Side-chain replacements in a nanobody designed against the bacterial ribonuclease VapC

Target, ribonuclease VapC: MKQVFADTAYWIALTNPFDQHHAAAVEASSSLGQVRLITTDAVLTEFLNALADSGVNIRALAIRTVETILNNPMVKVLPQSRASFNSAFALYKARPDKGYSLTDCLSMTVMRKHRLSLVLTSDRHFEQEGFVALMLTRPRR

Starting nanobody: DVQLQASGGGSVQAGGSLRLSCVASQNIDNLFNMGWYRQVPGSQRERVALIFPEFTTYAGSVEGRFTISRDNAKNSIYLQMNNLKPEDSAVYYCRALFIREYWGQGTQVTVSS

In silico complex, binder last:
Amino acid sequence: MKQVFADTAYWIALTNPFDQHHAAAVEASSSLGQVRLITTDAVLTEFLNALADSGVNIRALAIRTVETILNNPMVKVLPQSRASFNSAFALYKARPDKGYSLTDCLSMTVMRKHRLSLVLTSDRHFEQEGFVALMLTRPRR
Amino acid sequence: DVQLQASGGGSVQAGGSLRLSCVASQNIDNLFNMGWYRQVPGSQRERVALIFPEFTTYAGSVEGRFTISRDNAKNSIYLQMNNLKPEDSAVYYCRALFIREYWGQGTQVTVSS
Repeated sequence: MKQVFADTAYWIALTNPFDQHHAAAVEASSSLGQVRLITTDAVLTEFLNALADSGVNIRALAIRTVETILNNPMVKVLPQSRASFNSAFALYKARPDKGYSLTDCLSMTVMRKHRLSLVLTSDRHFEQEGFVALMLTRPRR
Repeated sequence: DVQLQASGGGSVQAGGSLRLSCVASQNIDNLFNMGWYRQVPGSQRERVALIFPEFTTYAGSVEGRFTISRDNAKNSIYLQMNNLKPEDSAVYYCRALFIREYWGQGTQVTVSS
């Protein structure tokens, strides 16, 4: 079964139907066929933090999204460890000229470790490291 | 996979009412959202109404006339359509969103003058 990484930008866009990237998020994941999504608890932390002060309705949607993710067998949520933090921080140090967050670096190092090339995101930082950002590619006919 | 069964379509005179039903094959408590879309031949499907656990939203053309609701015990959503107009004639589709979208079979609504 094909595995695709799902990043914070994807979860935000998917969760809020009024997000400017909502349609792109739905189309990208709907066109993948049978897949397992890989994400991390660091991504979910960033997701909840990003929506924490966005009003009662958006905060409630964020909670429902995380509950759905945790209960959905299509999604595997990887835990953070000292080893994964150290790997992410090594990349962070090695790219002083890039605006990568530590969460970006964690996602990228997890993707390399698991040999993932495809990511559901609108974040161009992933393209800079040679990954395929599925929300930025043109829709297939 | 989520399977959806839509029903309740039919023919009515303008000003009349219909209630659409959609039954899901699994627990709808954990969906991101569900909703109703409609399509006339030659056009794209358009959103009619979405339902979340916490709120609902409607297309402007149906607001005040249509009401979406859910019954978690029956794994169902409903669309109560009142004061129907000929421009409401379409095939109506139920949609569920987990991570990918799932569509039910359409049910035809025809509103005659």

The site on VapC was largely helical, with nonpolar residues such as Trp11, Leu14, Val26 and Leu61 alongside the charged Arg64, and with loops contributing Pro17, Gly33 and Met74. The nanobody met it with all three binding loops: Phe32 in CDR1, Phe52 to Phe55 in CDR2, and the stretch from Leu97 to Glu101 in CDR3. Numbering is sequential along each chain and follows no antibody scheme.

All structures and binding outcomes described here were computed, not measured. Each trial modified the best design so far, called the reference, and was compared with it.

Trial 1 introduced p.Ile99Ala in CDR3, where isoleucine had rested against target Trp11, Leu37 and Met74 and made a backbone hydrogen bond to Ser29. Predicted affinity fell sharply, and the starting design remained the reference. The variant could not be placed reliably on the target, probably because alanine was too small to fill this hydrophobic patch.

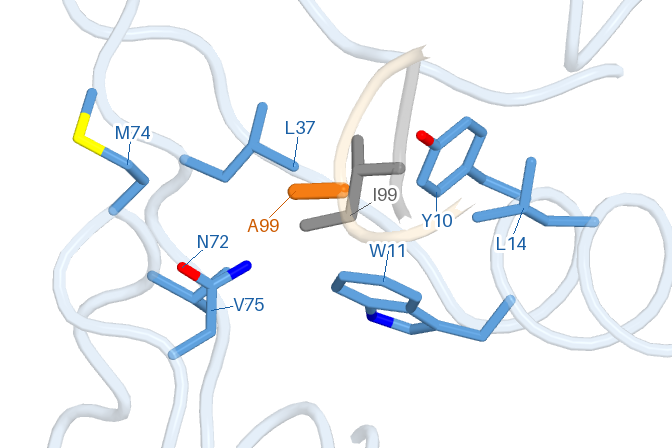
Replacement p.Ile99Ala, with the old side chain in gray, the new one in orange, and target residues including Trp11, Leu37 and Met74 in blue. Throughout, dashed lines are the polar contacts of just the one model drawn; the description keeps to bonds found in a majority of the models.

Trial 2 combined p.Leu50Tyr in CDR2 with p.Arg100Thr in CDR3. Leu50 had grazed target Pro17, while Arg100 had touched target Met74 and hydrogen-bonded to the Gly33 backbone. The pair was predicted to leave the nanobody binding less tightly and was dropped. No dependable binding geometry emerged. Threonine may have been too short to reach Gly33, or tyrosine too bulky beside Pro17.

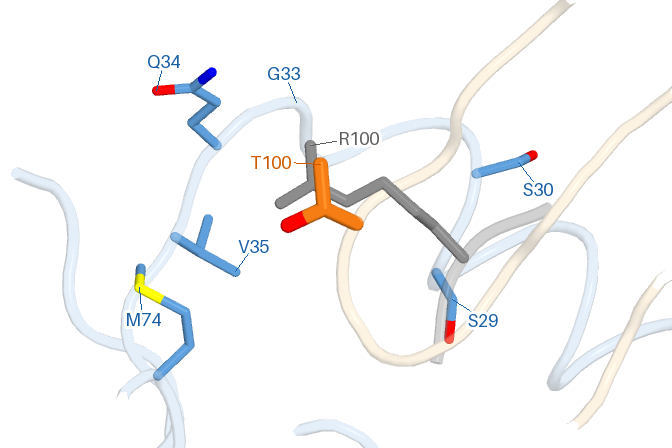
Replacement p.Arg100Thr near target Ser30, Gly33 and Met74.

Trial 3 paired p.Phe52Arg with p.Arg100Lys. Phe52 had lain against target Pro17 and Leu61, and Arg100 had reached Gly33 and Met74. The variant's computed affinity appeared higher, and it became the reference. Arg52 retained the Leu61 contact, Lys100 kept the Gly33 bond and touched target Ser30, and binder Phe55 exchanged target Asn57 for Pro17. Lysine plausibly preserved the reach of arginine, but the gain could not be assigned to either replacement.

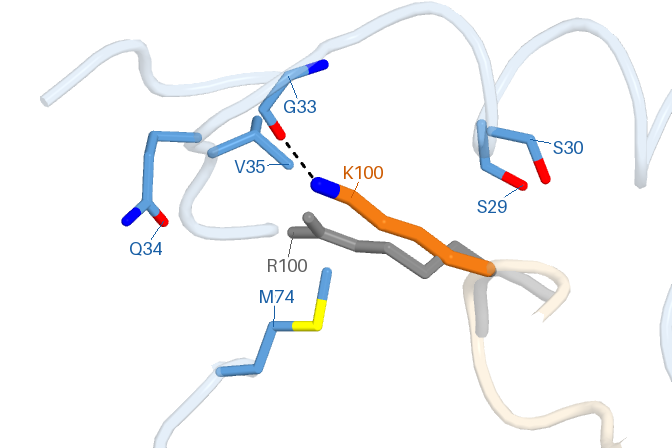
Replacement p.Arg100Lys near target Ser30, Gly33 and Met74.

Trial 4 tested p.Phe32Ile with p.Leu50Ile. Phe32 had contacted target Leu14, Thr15, Thr65 and Thr68, and Leu50 had leaned on Pro17. According to the model, the pair greatly lowered affinity, so the reference stood. The variant's position was uncertain. Isoleucine branches close to the backbone and may have reproduced neither the broad face of the ring nor the shape of leucine.

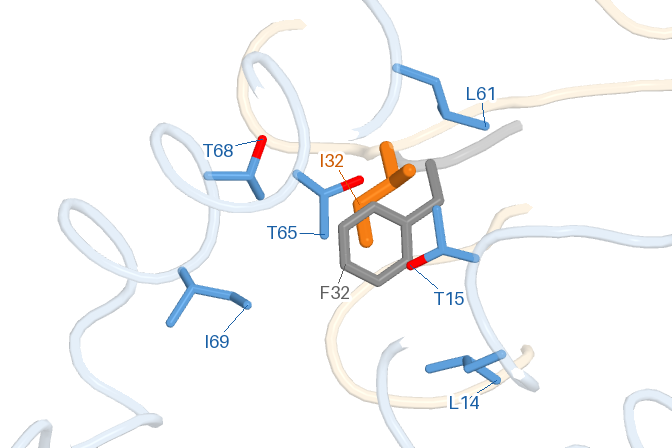
Replacement p.Phe32Ile among target Leu14, Thr15, Thr65 and Thr68.

Trial 5 made the CDR3 replacement p.Phe98Asn, removing a ring that had touched target Thr68, Asn72 and Met74. In the modelled complex, the variant bound far less favorably than the reference and was set aside. No trustworthy contacts could be read. In this sequence context, a small polar side chain apparently could not compensate for the lost packing.

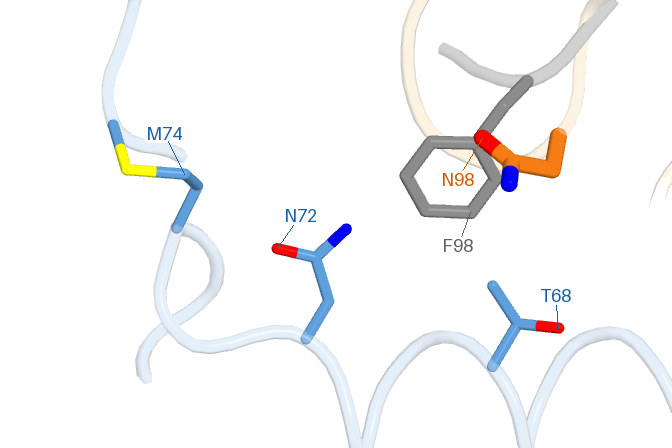
Replacement p.Phe98Asn beside target Thr68, Asn72 and Met74.

Trial 6 joined p.Phe32Met to p.Leu97Lys. Both original residues had touched target Leu14, with Phe32 also meeting Thr15, Thr65 and Thr68, and Leu97 meeting Val26. The calculations suggested much poorer binding, and neither replacement was kept. The complex had no well-defined arrangement. Placing a charge against nonpolar residues was a likely cost, as was exchanging a rigid ring for a flexible chain.

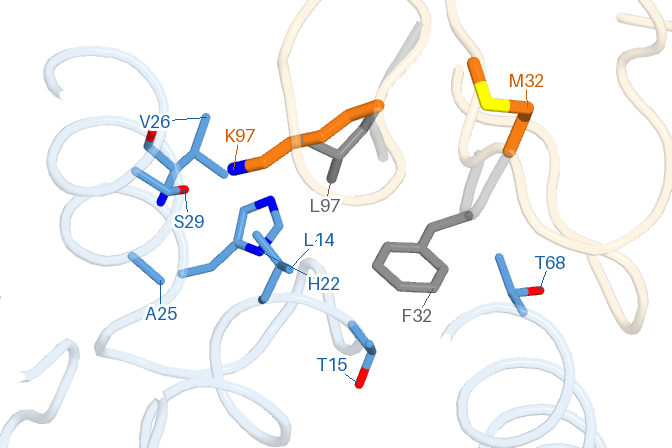
Replacements p.Phe32Met and p.Leu97Lys, laid onto the earlier design's pose, with target Leu14, Val26 and Thr68.

Trial 7 placed p.Arg95Trp and p.Glu101Leu in CDR3. Arg95 had brushed target His22 and Val26, while Glu101 had touched Val26 and made a backbone hydrogen bond to Ser30. Predicted affinity dropped steeply, leaving the reference unchanged. No reliable placement was found. The bulk of tryptophan, or the loss of both charges, may have disturbed the loop.

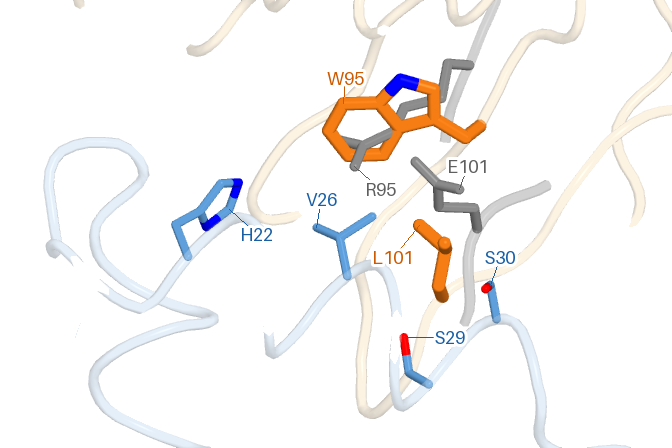
Replacements p.Arg95Trp and p.Glu101Leu near target His22, Val26 and Ser30.

Trial 8 combined p.Asn33Gly in CDR1 with p.Phe98Asn. Asn33 had made no persistent target contact, whereas Phe98 had touched Thr68, Asn72 and Met74. Together the replacements were expected to leave the nanobody binding more tightly, and both entered the reference. Asn98 hydrogen-bonded to target Asn72, and Gly33 made no lasting contact. Binder Asp29 gained a backbone hydrogen bond with target Arg64, binder Arg52 bonded to the target Thr15 backbone, and binder Phe32 lost its Thr15 contact. Only Gly33 distinguished this variant from that of trial 5, so glycine made the difference when Asn98 was present, perhaps by letting the loops settle differently.

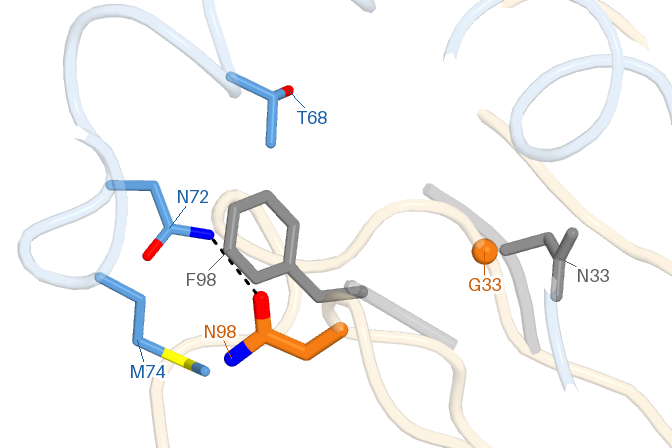
Replacements p.Asn33Gly and p.Phe98Asn, with target Thr68, Asn72 and Met74.

Trial 9 introduced p.Arg52Tyr and p.Phe55Tyr in CDR2. Arg52 had hydrogen-bonded to target Thr15 and touched Leu61, close to the similarly charged Arg64, while Phe55 had covered Pro17 and Leu61. The model indicated that the pair strongly reduced affinity, and it was discarded. The binding geometry was unresolved. Tyrosine may have failed to reproduce the bonds of arginine, or added an unwelcome hydroxyl at position 55.

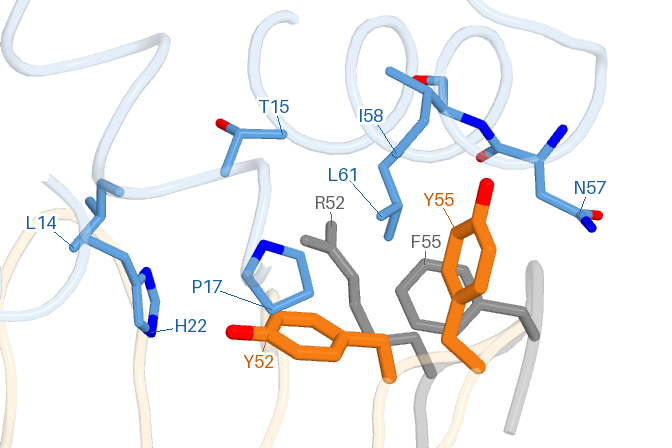
Replacements p.Arg52Tyr and p.Phe55Tyr near target Thr15, Pro17 and Leu61.

Trial 10 tested p.Arg52Lys with p.Leu97Ile. Arg52 had engaged target Thr15 and Leu61, and Leu97 had sat against Leu14 and Val26. When modelled with the target, the variant bound much less favorably than the reference, which was retained. It had no convincing placement. Although both replacements were conservative, lysine offers fewer hydrogen-bond donors and isoleucine a different shape, and either could have mattered.

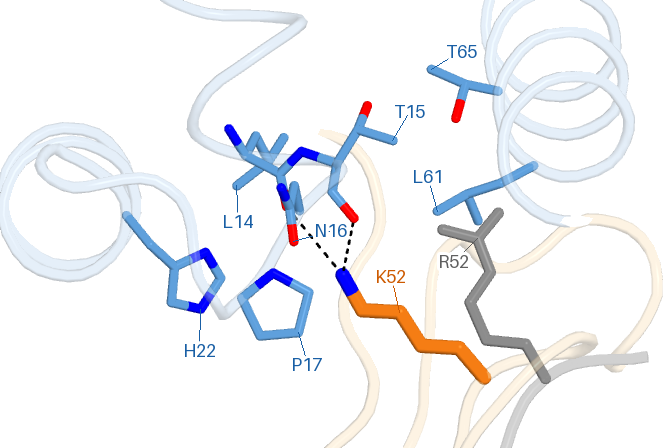
Replacement p.Arg52Lys near target Thr15, Leu61 and Thr65.

Trial 11 altered CDR1 through p.Ile28Val and p.Asp29Leu. Ile28 had only skimmed target Arg64, whereas Asp29 had held it through a salt bridge and a backbone hydrogen bond. The calculations pointed to far poorer binding, and the pair was dropped. New contacts could not be assigned. Leucine cannot form the salt bridge, a plausible cause, although it was not tested alone.

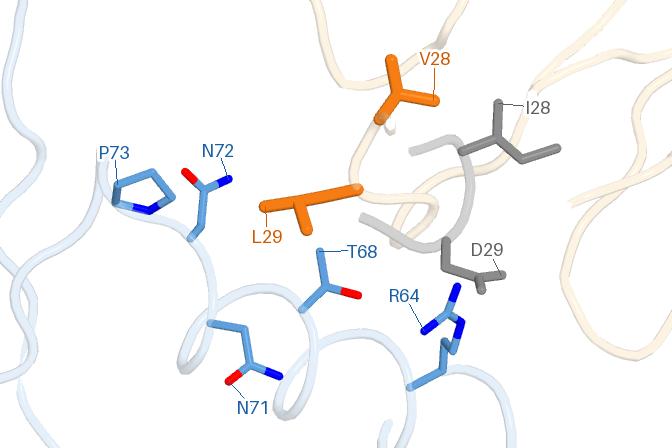
Replacements p.Ile28Val and p.Asp29Leu, laid onto the earlier design's pose, with target Arg64, Thr68 and Asn72.

Trial 12 paired p.Arg52Gln with p.Glu101Leu. Arg52 had contacted target Thr15 and Leu61, and Glu101 had contacted Val26 and Ser30. Predicted affinity was far lower, and the reference stood. Gln52 kept only the bond to the Thr15 backbone, while Leu101 lay against Val26, Ser29 and Ser30. Target Arg64 gained backbone hydrogen bonds with binder Leu31 and Phe32 but lost its links to Asp29, including the salt bridge, which may have contributed to the decline.

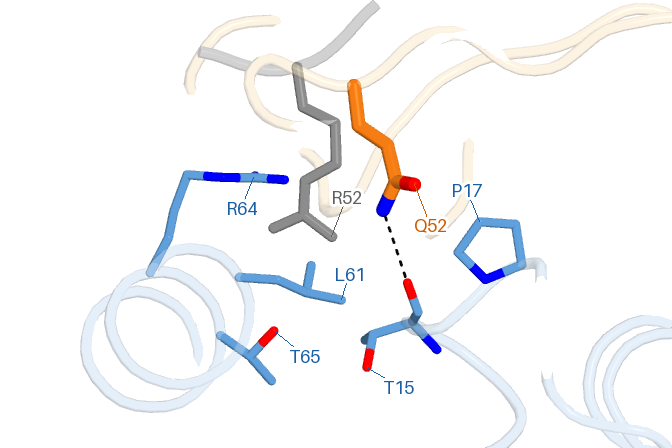
Replacement p.Arg52Gln near target Thr15, Leu61 and Arg64.

Trial 13 combined p.Arg52Met with p.Arg95Glu. Arg52 had bonded to target Thr15 and touched Leu61, and Arg95 had lightly met His22 and Val26. The pair probably left binding weaker, as computed, and was not carried forward. Met52 rested on target Pro17 and Leu61, while Glu95 had no stable partner. Target Arg64 again traded binder Asp29 for Leu31 and Phe32, and Phe32 exchanged target Ile69 for Thr15. The new packing apparently did not repay the lost polar interactions.

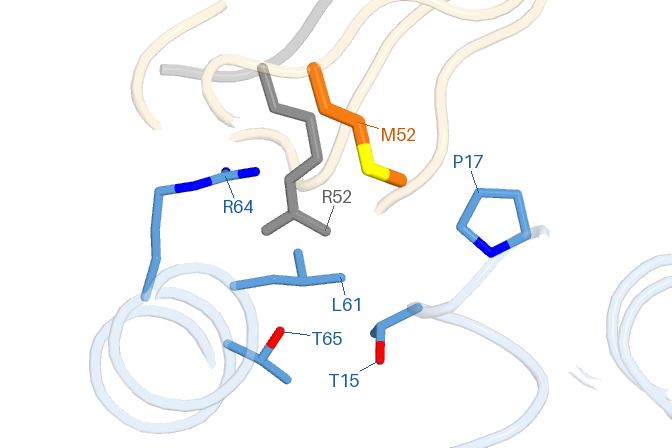
Replacement p.Arg52Met near target Pro17, Leu61 and Arg64.

Trial 14 introduced p.Leu97Phe and p.Lys100Ile. Leu97 had touched target Leu14 and Val26, while Lys100 had touched Ser30 and bonded to the backbone of Leu32 and Gly33. Modelled affinity seemed much lower than that of the reference, which was kept. The variant could not be positioned with confidence. Phenylalanine may have crowded its site, and the isoleucine side chain cannot donate hydrogen bonds.

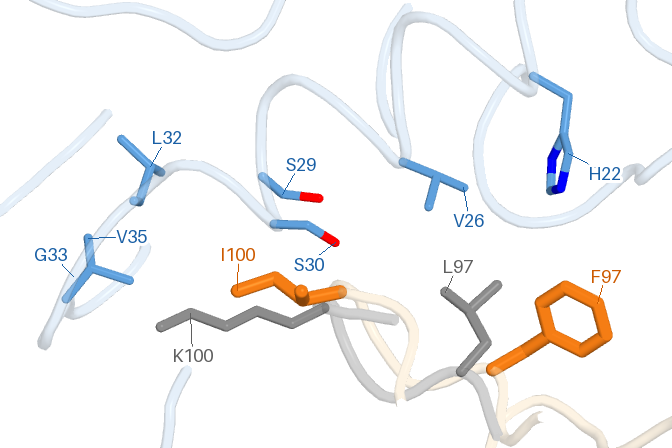
Replacements p.Leu97Phe and p.Lys100Ile, laid onto the earlier design's pose, with target Val26, Ser30, Leu32 and Gly33.

Trial 15 made the CDR2 replacement p.Pro53Gly, where proline had pressed against target Arg64. According to the model, it raised affinity, and the variant became the reference. Gly53 scarcely reached Arg64, but binder Arg52 now lay along target Arg64 and Thr65 and bonded to the Arg64 backbone. The bond from Arg52 to the Thr15 backbone was lost, as were the backbone bond between binder Asp29 and Arg64 and the contact of binder Glu54 with target Ala60. A more flexible loop probably allowed Arg52 to reposition.

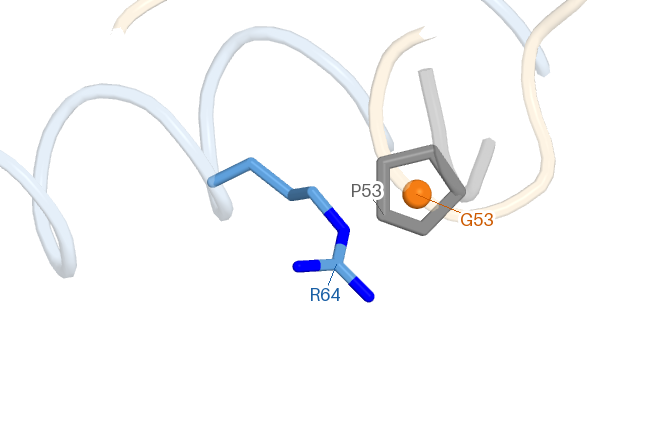
Replacement p.Pro53Gly beside target Arg64.

The best design overall carried p.Asn33Gly, p.Phe52Arg, p.Pro53Gly, p.Phe98Asn and p.Arg100Lys. It was predicted to bind far better than the starting nanobody, with a confidently modelled interface.

Final nanobody: DVQLQASGGGSVQAGGSLRLSCVASQNIDNLFGMGWYRQVPGSQRERVALIRGEFTTYAGSVEGRFTISRDNAKNSIYLQMNNLKPEDSAVYYCRALNIKEYWGQGTQVTVSS

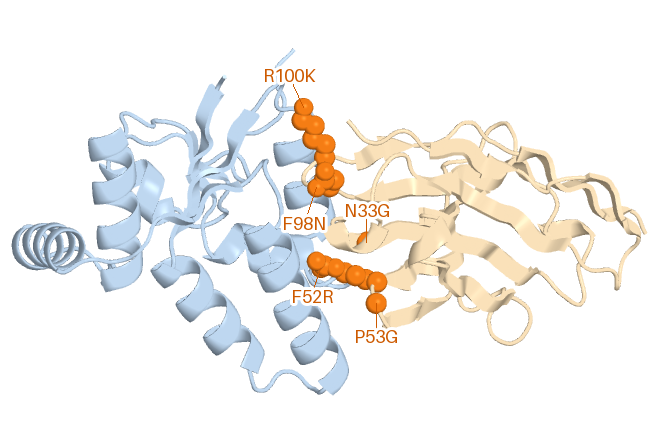
The final complex, with VapC in pale blue, the nanobody in pale orange, and side chains that differ from the start as orange spheres.

Taken together, the predictions favored closely fitted hydrophobic residues on the binder: Ile99 against target Trp11, Leu37 and Met74; Phe32 against Trp11, Leu14, Thr68 and Ile69; Leu97 against Leu14 and Val26; and Leu50 and Phe55 around Pro17. Alongside these they favored an acidic Asp29 facing target Arg64, Arg52 hydrogen-bonding to target Arg64, Thr65 and Thr68, and a long hydrogen-bond donor at position 100 reaching the target backbone near Gly33. Glycine was favored at position 53, and Asn98, bonded to target Asn72, only in company with Gly33.

The predictions argued against shrinking Ile99. They also disfavored variants that removed the ring at position 32, reshaped or charged Leu97, replaced Arg52, or put aliphatic residues at positions 29, 100 or 101, although these came from paired replacements whose individual effects remained uncertain.